Biochemist: What surface does the binder cover? The target is a bacterial DUF2849 domain-containing protein: MAQHTNKRATTQAVTANRLLDGEVVYFTADGTWSDWLKDADVADGKEACAALLAKAEPSVAAQQVVEPYLFEVAVEDSAIVPASVREKIRMAGPTIRLDLGKQAASA

The starting binder is a nanobody, numbered sequentially along its chain rather than by an antibody scheme: DVQLVESGGGLVQPGGSLRLSCAASESDFSINPMAWYRQGPGEQRELVAVISSTERTYYADSVKGRFTISRDNAKNMVYLLMSNLRPEDTAVYYCNRLGGGPWGQGTQVTVSS

Co-folded model of the target and the binder:
């Protein structure tokens, strides 16, 4: 049984949709956007989250993404998991089937 | 299967207006950013406008200030209000999720004297 490290839902990451292809993407510590939530930079606390979102803002002007925003995550067994159903659905891509969409391409 | 039905196109004089509609059959409509694209003769399909699932918008520079995208999530509808139309707006207009997928037939907009 894997050990769990749960945080309050105030731990947040930044997501957006990539303008070029519409994919759900996550902002990384390197200032880039990844298809996978596991690569996301996370922040805890109001000030750190605001700073994280501010680092993503230049991507809008550069026409890389549409609408970067903070969303709540939990860190479980060193994995980052969306706290809401909406963001879980977005992470899975345009279909709920694991053999289609974003998850099918992740290997 | 995804079905997208565009309508509302037609022939209009420069400076005129049209309202395009898009009916989408997807159950995931309300969580996806939706977009209008257009394709002129001999050109690649280009992005015109985007509306996020929370109704935030993006417009291509060529249409900013003249076009307005909107959506009705309860009806799975996307709209494009086009004002002050120019001959260079002549194209087949398509809606889709941002990034595309199976395309509908589109709706022809022709701006000519």
């Amino acid at each position: 049984m894997a050990q769990h490290t749960n945080k309050r839902a105030t731990t947040q990451a930044v997501t957006a949709n990539r303008l070029l292809d519409g994919e759900v993407v996550y902002f990384t510590a390197d200032g880039t956007w990844s298809d996978w939530l596991k690569d996301a930079d996370v922040a805890d606390g109001k000030e750190a989250c605001a700073a994280l979102l501010a680092k993503a803002e230049p991507s809008v002007a550069a026409q890389q993404v549409v609408e970067p925003y903070l969303f709540e995550v939990a860190v479980e067994d060193s994995a980052i998991v969306p706290a809401s159903v909406r963001e879980k659905i977005r992470m899975a891509g345009p279909t709920i089937r694991l053999d289609l969409g974003k998850q099918a391409a992740s290997a | 299967d995804v079905q997208l039905v565009e309508s509302g196109g037609g022939l209009v004089q420069p400076g005129g207006s049209l309202r395009l509609s898009c009916a989408a059959s997807e159950s995931d409509f309300s969580i996806n950013p939706m977009a209008w694209y257009r394709q002129g003769p001999g050109e690649q399909r280009e992005l015109v406008a985007v509306i996020s699932s929370t109704e935030r918008t993006y417009y291509a520079d060529s249409v900013k200030g003249r076009f307005t995208i909107s959506r009705d999530n309860a009806k799975n509808m996307v709209y494009l209000l086009m004002s002050n139309l120019r001959p260079e707006d002549t194209a087949v207009y398509y809606c889709n999720r941002l990034g595309g997928g199976p395309w509908g037939q589109g709706t022809q907009v022709t701006v000519s004297s």

Structural biologist: It covers a patch of strands, loops and helices that includes the target's N17, L19, G22, E67 and R86. The binder's CDR2 hydrogen-bonds to E67 through S52 and T54, and to R86 through S53. Its L47, Y58 and L98 gather around target L19, while P33 in CDR1 rests on N17. All the structures and binding outcomes here are computed, not measured.

Biochemist: Take the starting binder as the template. Does a variant with S52→R and L98→F bind more tightly?

Structural biologist: No, predicted binding is far weaker. In the template, S52 hydrogen-bonds to target E67, and L98 in CDR3 lies against target L19 and G22. The variant has no reliable pose. Both replacements are bulkier, so crowding is plausible, but I can't assign it to either.

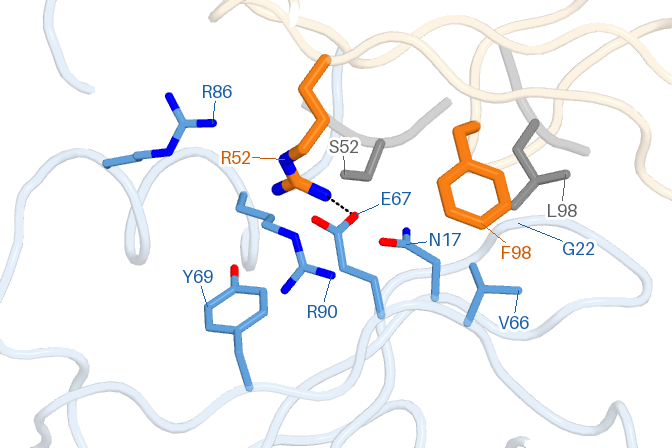
S52→R and L98→F near target G22, V66 and E67, with old side chains gray, new ones orange and target residues blue. Here and below, any dashes link polar atoms that lie close in one sampled model; some don't hold up in repeat predictions, and the text doesn't count them.

Biochemist: What do S52→G and Y58→I, both in CDR2, do to affinity?

Structural biologist: They raise predicted affinity, and this variant becomes the template. G52 gives up the serine's hydrogen bond and only grazes target V66 and E67, but E67 gains bonds to the binder's S53 side chain and the backbone of S53 and T54. I58 keeps the tyrosine's contact with target L19 and adds V66. Glycine may let the loop settle around E67, and isoleucine may suit those aliphatic neighbours, though their contributions aren't separated.

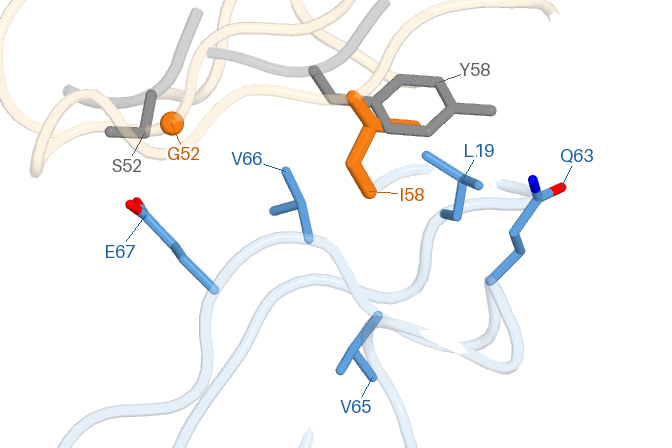
S52→G and Y58→I with target L19, V66 and E67.

Biochemist: What is the expected outcome of T54→R against that template?

Structural biologist: Likely improved, so it is carried forward too. The threonine's side-chain hydrogen bond to target E67 goes, but the backbone bond stays, and arginine lies along both E67 and Y69. Binder I58 also reaches target V60. I infer that a long, positive side chain suits a spot between a carboxylate and an aromatic ring, although no salt bridge appears.

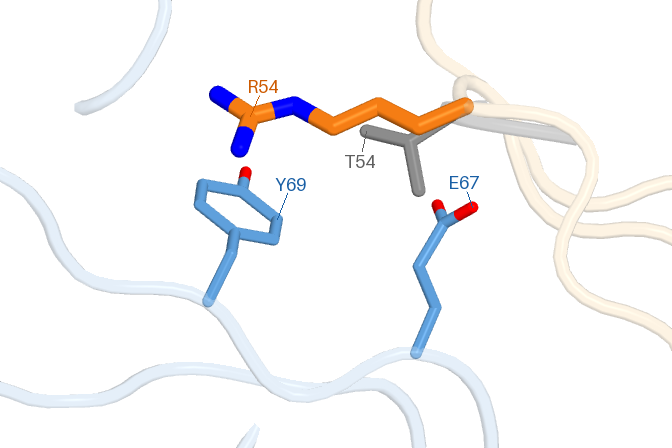
T54→R beside target E67 and Y69.

Biochemist: Do S30→E and I31→L in CDR1 make it a weaker binder?

Structural biologist: Not weaker, just about equivalent in the prediction, so the template stays. S30 only brushes target R86, and glutamate finds no lasting partner. L31 sits against R86 as isoleucine does and also reaches I89, without evident benefit.

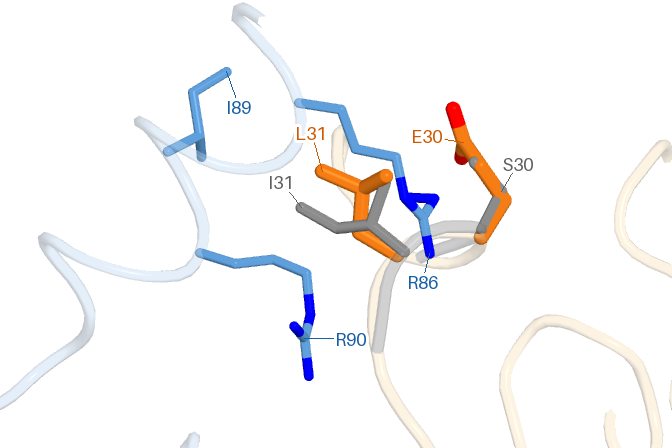
S30→E and I31→L near target R86, I89 and R90.

Biochemist: Is complex formation favoured or disfavoured by I31→L alone?

Structural biologist: Neither; it is predicted to be essentially unaffected, and the template keeps I31. Leucine again adds target I89 to the R86 contact, and binder P33 picks up V66. Either hydrophobic isomer seems able to cover the nonpolar part of the arginine.

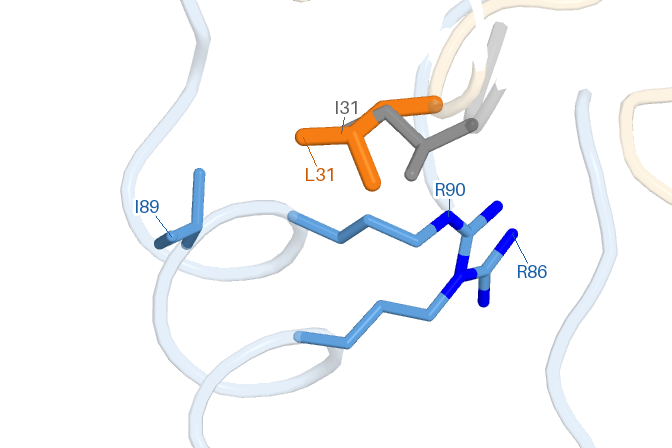
I31→L against target R86, I89 and R90.

Biochemist: Does the I31→Q variant bind more tightly than the template?

Structural biologist: No, modelled binding is much weaker. Where isoleucine rests against target R86, glutamine hardly makes contact. Since leucine is tolerated, this position probably needs a nonpolar surface, which an amide supplies poorly.

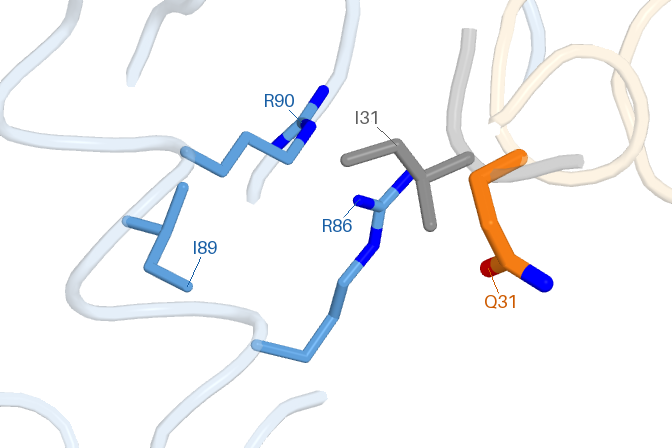
I31→Q near target R86, I89 and R90.

Biochemist: How does affinity respond to I31→L with R54→E?

Structural biologist: Predicted affinity falls. L31 preserves the contact with target R86. E54 keeps its backbone bond and packing with target E67, but loses Y69 and puts an acid beside an acid. As I31→L is neutral alone, R54→E is the likelier cause.

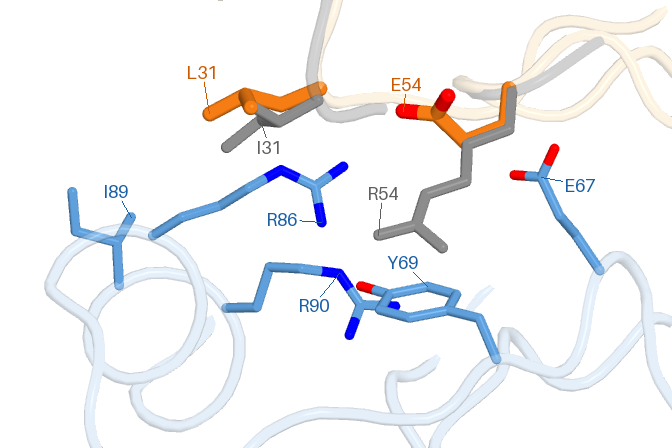
I31→L and R54→E with target E67, Y69 and R86.

Biochemist: What should I expect from E55→N with G99→F?

Structural biologist: Binding is likely impaired relative to the template. In CDR2, the backbone of E55 hydrogen-bonds to target E67, whereas N55 scarcely meets it. In CDR3, G99 only skims target D21 and G22, and phenylalanine presses against them. The lost bond or the ring beside an acidic loop could each be costly.

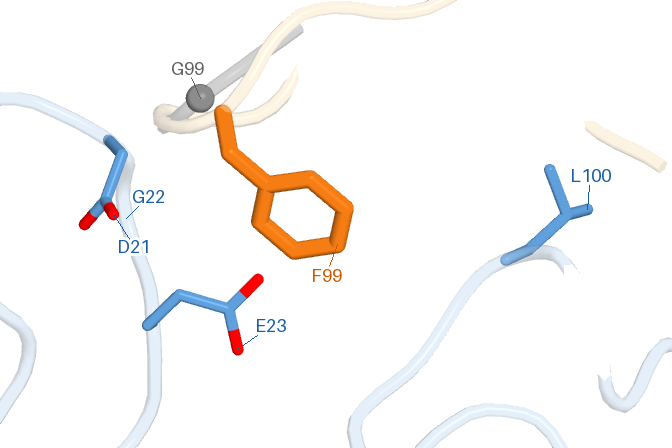
G99→F near target D21, G22 and E23.

Biochemist: Would I31→L with R97→E weaken the binder?

Structural biologist: Yes, it is a weaker binder in the prediction. L31 still lies on target R86, and binder P33 gains V66. The binder's R97, in CDR3, has no persistent target contact in the template, and glutamate there just brushes the target's I96 and R97. Leucine's neutrality points to the charge reversal, but the contacts don't explain the loss.

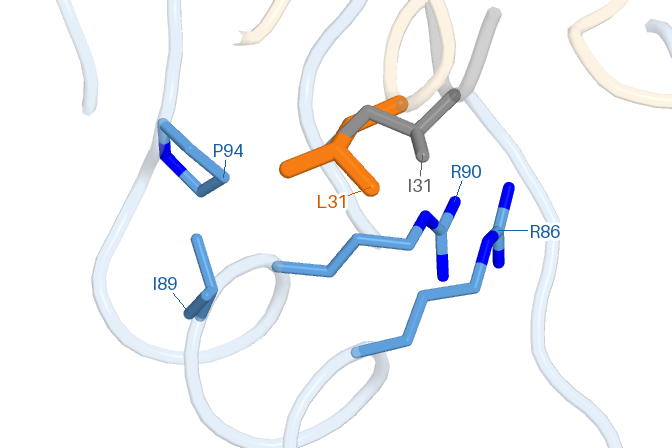
I31→L with target R86, I89, R90 and P94.

Biochemist: Do P33→L and R54→E favour or disfavour the complex?

Structural biologist: It is predicted to be strongly disfavoured. L33 adds target V66 to the proline's N17 contact, while E54 again loses Y69. Binder R56 loses its backbone bond to E67, and both R56 and I58 leave target V60. Replacing a rigid proline may disturb the neighbouring CDR2, compounding the charge reversal.

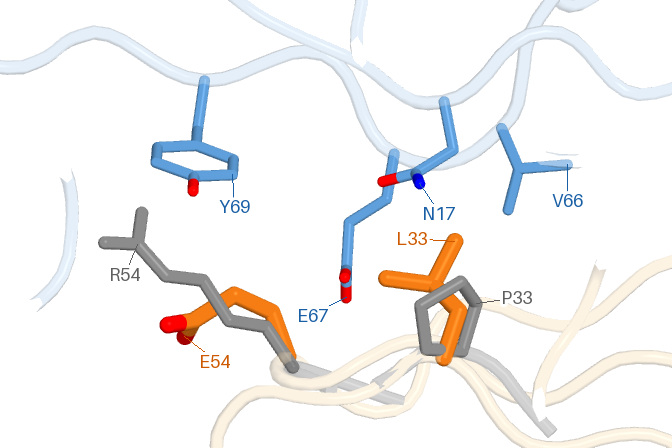
P33→L and R54→E with target N17, V66, E67 and Y69.

Biochemist: With R54→E by itself, is binding tighter than the template's?

Structural biologist: No, computed binding is weaker. The backbone bond to target E67 survives, but the Y69 contact goes, and binder I58 slips off V60. This isolates a cost at position 54, plausibly from shorter reach and charge repulsion. The drop is smaller than with P33→L included, suggesting that mutation does harm of its own.

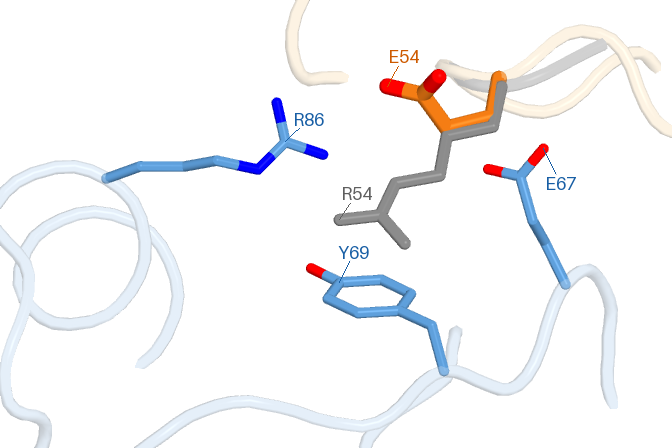
R54→E near target E67, Y69 and R86.

Biochemist: What does L98→M do to affinity?

Structural biologist: It sharply reduces predicted affinity. Methionine keeps the leucine's contacts with target L19 and G22 and adds N17 and V66, so lost contacts don't account for it. Perhaps the compact, branched leucine fits here in a way a flexible chain cannot. Touching more of the target need not mean fitting it better.

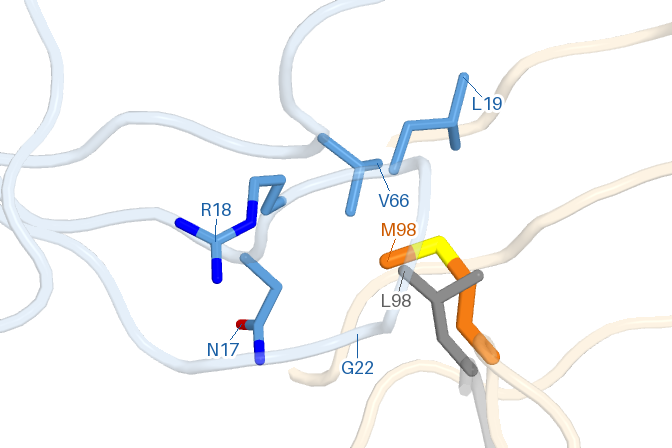
L98→M among target N17, L19, G22 and V66.

Biochemist: What is the expected result of R56→E with R97→I?

Structural biologist: Likely impaired. In the template's CDR2, R56 forms a salt bridge with target E57 and lies across V60 and E67. Glutamate still hydrogen-bonds with E67, but loses E57 and V60 and brings its negative charge close to that of E67. Binder I58 loses V60 too. Neither residue at binder position 97 holds a stable contact. I suspect the charge reversal, though R97→I may contribute.

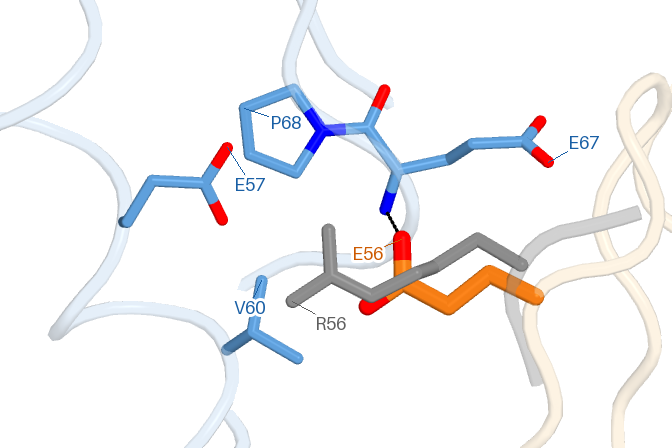
R56→E near target E57, V60 and E67.

Biochemist: Does I31→D make a weaker binder?

Structural biologist: Yes, far weaker by prediction. Isoleucine's packing on target R86 gives way to a complex that can't be placed with confidence. An acid might seem a natural partner for arginine, but as with glutamine, the result suggests that hydrophobic contact matters more here.

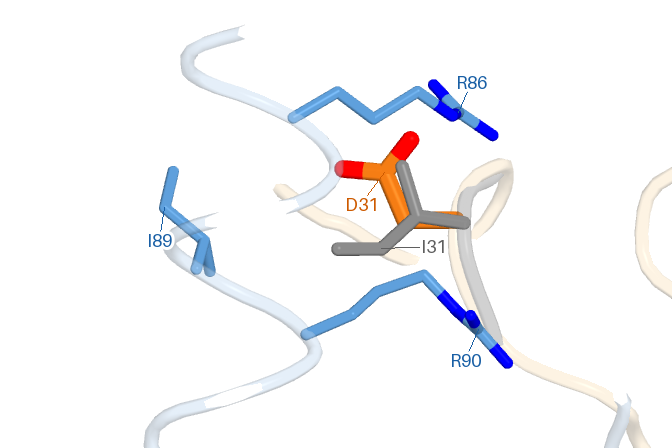
I31→D laid onto the template's pose, near target R86, I89 and R90.

Biochemist: Is complex formation helped or hindered by P33→S with G99→L?

Structural biologist: Hindered, in the model. Serine replaces proline's packing on target N17 with a hydrogen bond. L99 extends onto target G22, E23 and P94, where glycine only skims D21 and G22. Both positions may help set the shape of their loops, which new contacts might not repay, but I can't divide the cost between them.

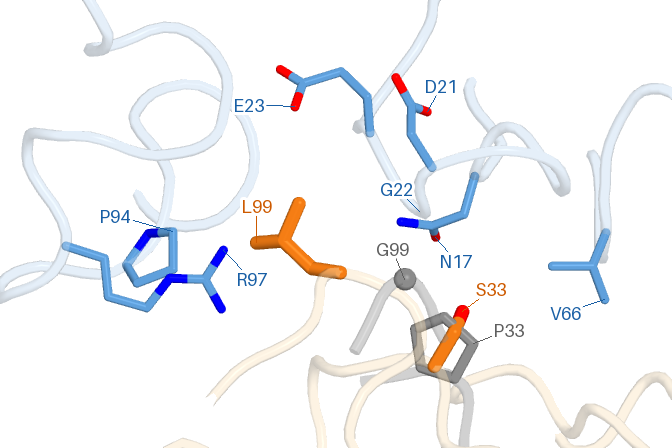
P33→S and G99→L with target N17, G22, E23 and P94.

Biochemist: Does a variant with I58→V and L98→F bind more tightly?

Structural biologist: No, it is expected to bind much more weakly. The shorter V58 keeps target L19 and V66 but loses V60. F98 touches L19 and G22 as leucine does, yet the binder's L47 and V50 both come off L19. The ring may be prying that hydrophobic cluster apart. This fits the other variants at position 98, although phenylalanine hasn't appeared alone.

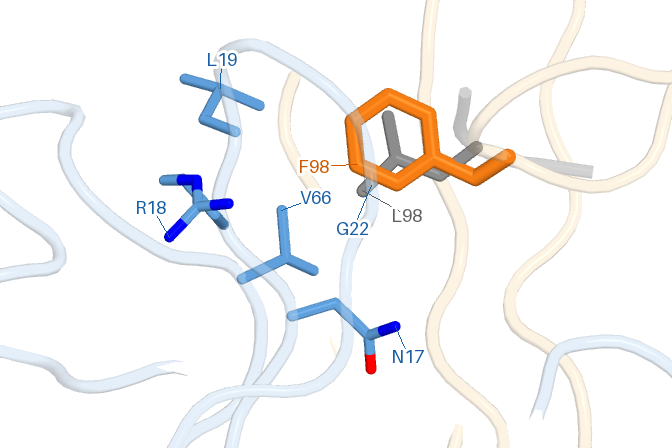
L98→F among target N17, L19, G22 and V66.

Biochemist: What happens to affinity with I31→D and E55→D together?

Structural biologist: Predicted affinity drops steeply. No dependable pose emerges, so I can't follow what becomes of position 31's contact with target R86 or position 55's backbone bond to E67. I31→D does this alone, which leaves the effect of E55→D unknown.

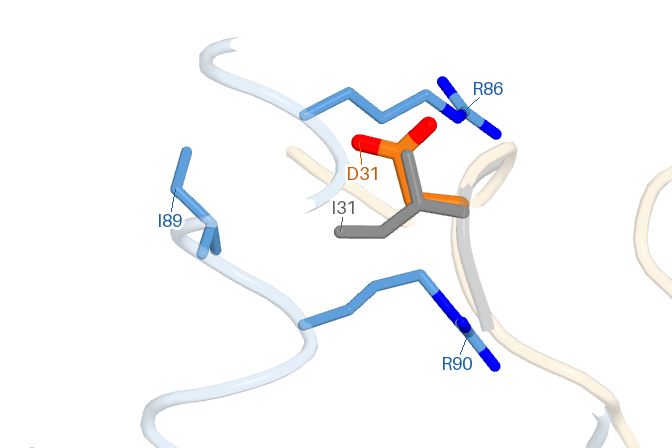
I31→D laid onto the template's pose, beside target R86, I89 and R90.

Biochemist: How is R54→S expected to compare with the template?

Structural biologist: Binding is likely impaired. Serine keeps the backbone bond to target E67 and adds a side-chain bond, much like the original threonine, but loses arginine's packing on E67 and Y69. Binder I31 gains target I89 and P33 gains V66, without making up the difference. Since serine is uncharged, arginine's advantage seems to go beyond avoiding repulsion, to its reach or positive charge.

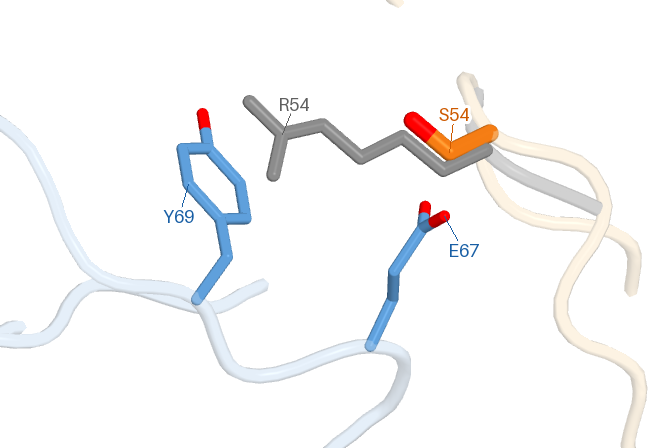
R54→S beside target E67 and Y69.

Biochemist: Is the binder weaker with P33→L and G99→Y?

Structural biologist: Yes, predicted to be far weaker. L33 again touches target V66 as well as N17, and tyrosine lies against D21, but binder V50 loses target L19. The added bulk may shift the binder off that leucine. Either mutation could be responsible.

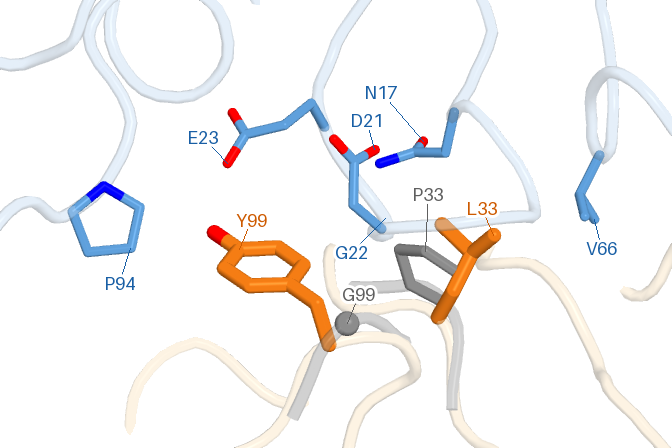
P33→L and G99→Y with target N17, D21, G22 and V66.

Biochemist: Which design comes out best overall?

Structural biologist: The template carrying S52→G, T54→R and Y58→I. It is predicted to bind far better than the start, with moderate confidence in the modelled interface. Its sequence is: DVQLVESGGGLVQPGGSLRLSCAASESDFSINPMAWYRQGPGEQRELVAVIGSRERTIYADSVKGRFTISRDNAKNMVYLLMSNLRPEDTAVYYCNRLGGGPWGQGTQVTVSS

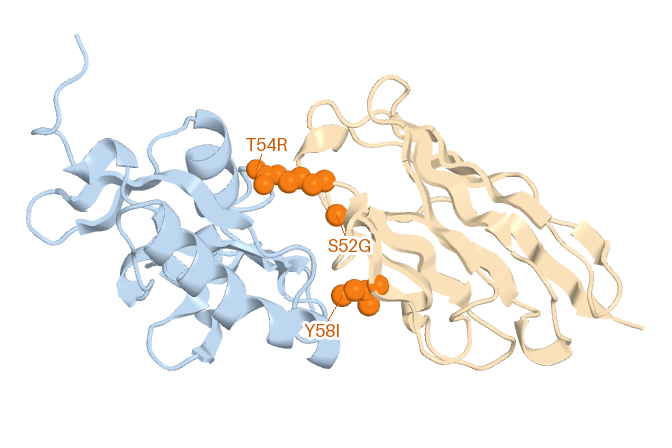
The whole final complex, with the target pale blue, the binder pale orange and side chains that differ from the start as orange spheres.

Biochemist: So what does this target want from a binder?

Structural biologist: The predictions favour a CDR2 that wraps target E67 in backbone hydrogen bonds from binder positions 53 to 56, helped by the S53 hydroxyl. They favour long, positive side chains at 54 and 56, reaching target Y69 and E57 respectively. Glycine at 52 and isoleucine at 58 are favoured as a pair. Around target L19 and V66, they favour an aliphatic cluster of the binder's L47, V50, I58 and L98. In CDR1, position 31 needs isoleucine or leucine against target R86.

They argue against polar or acidic residues at 31, glutamate or a short hydroxyl side chain at 54, and methionine at 98. On evidence from paired mutations only, they also discourage glutamate at 56 or 97, phenylalanine at 98, replacing P33 and adding bulk at G99. Extra contacts alone are a poor guide, since several variants gain them and are still predicted to bind more weakly.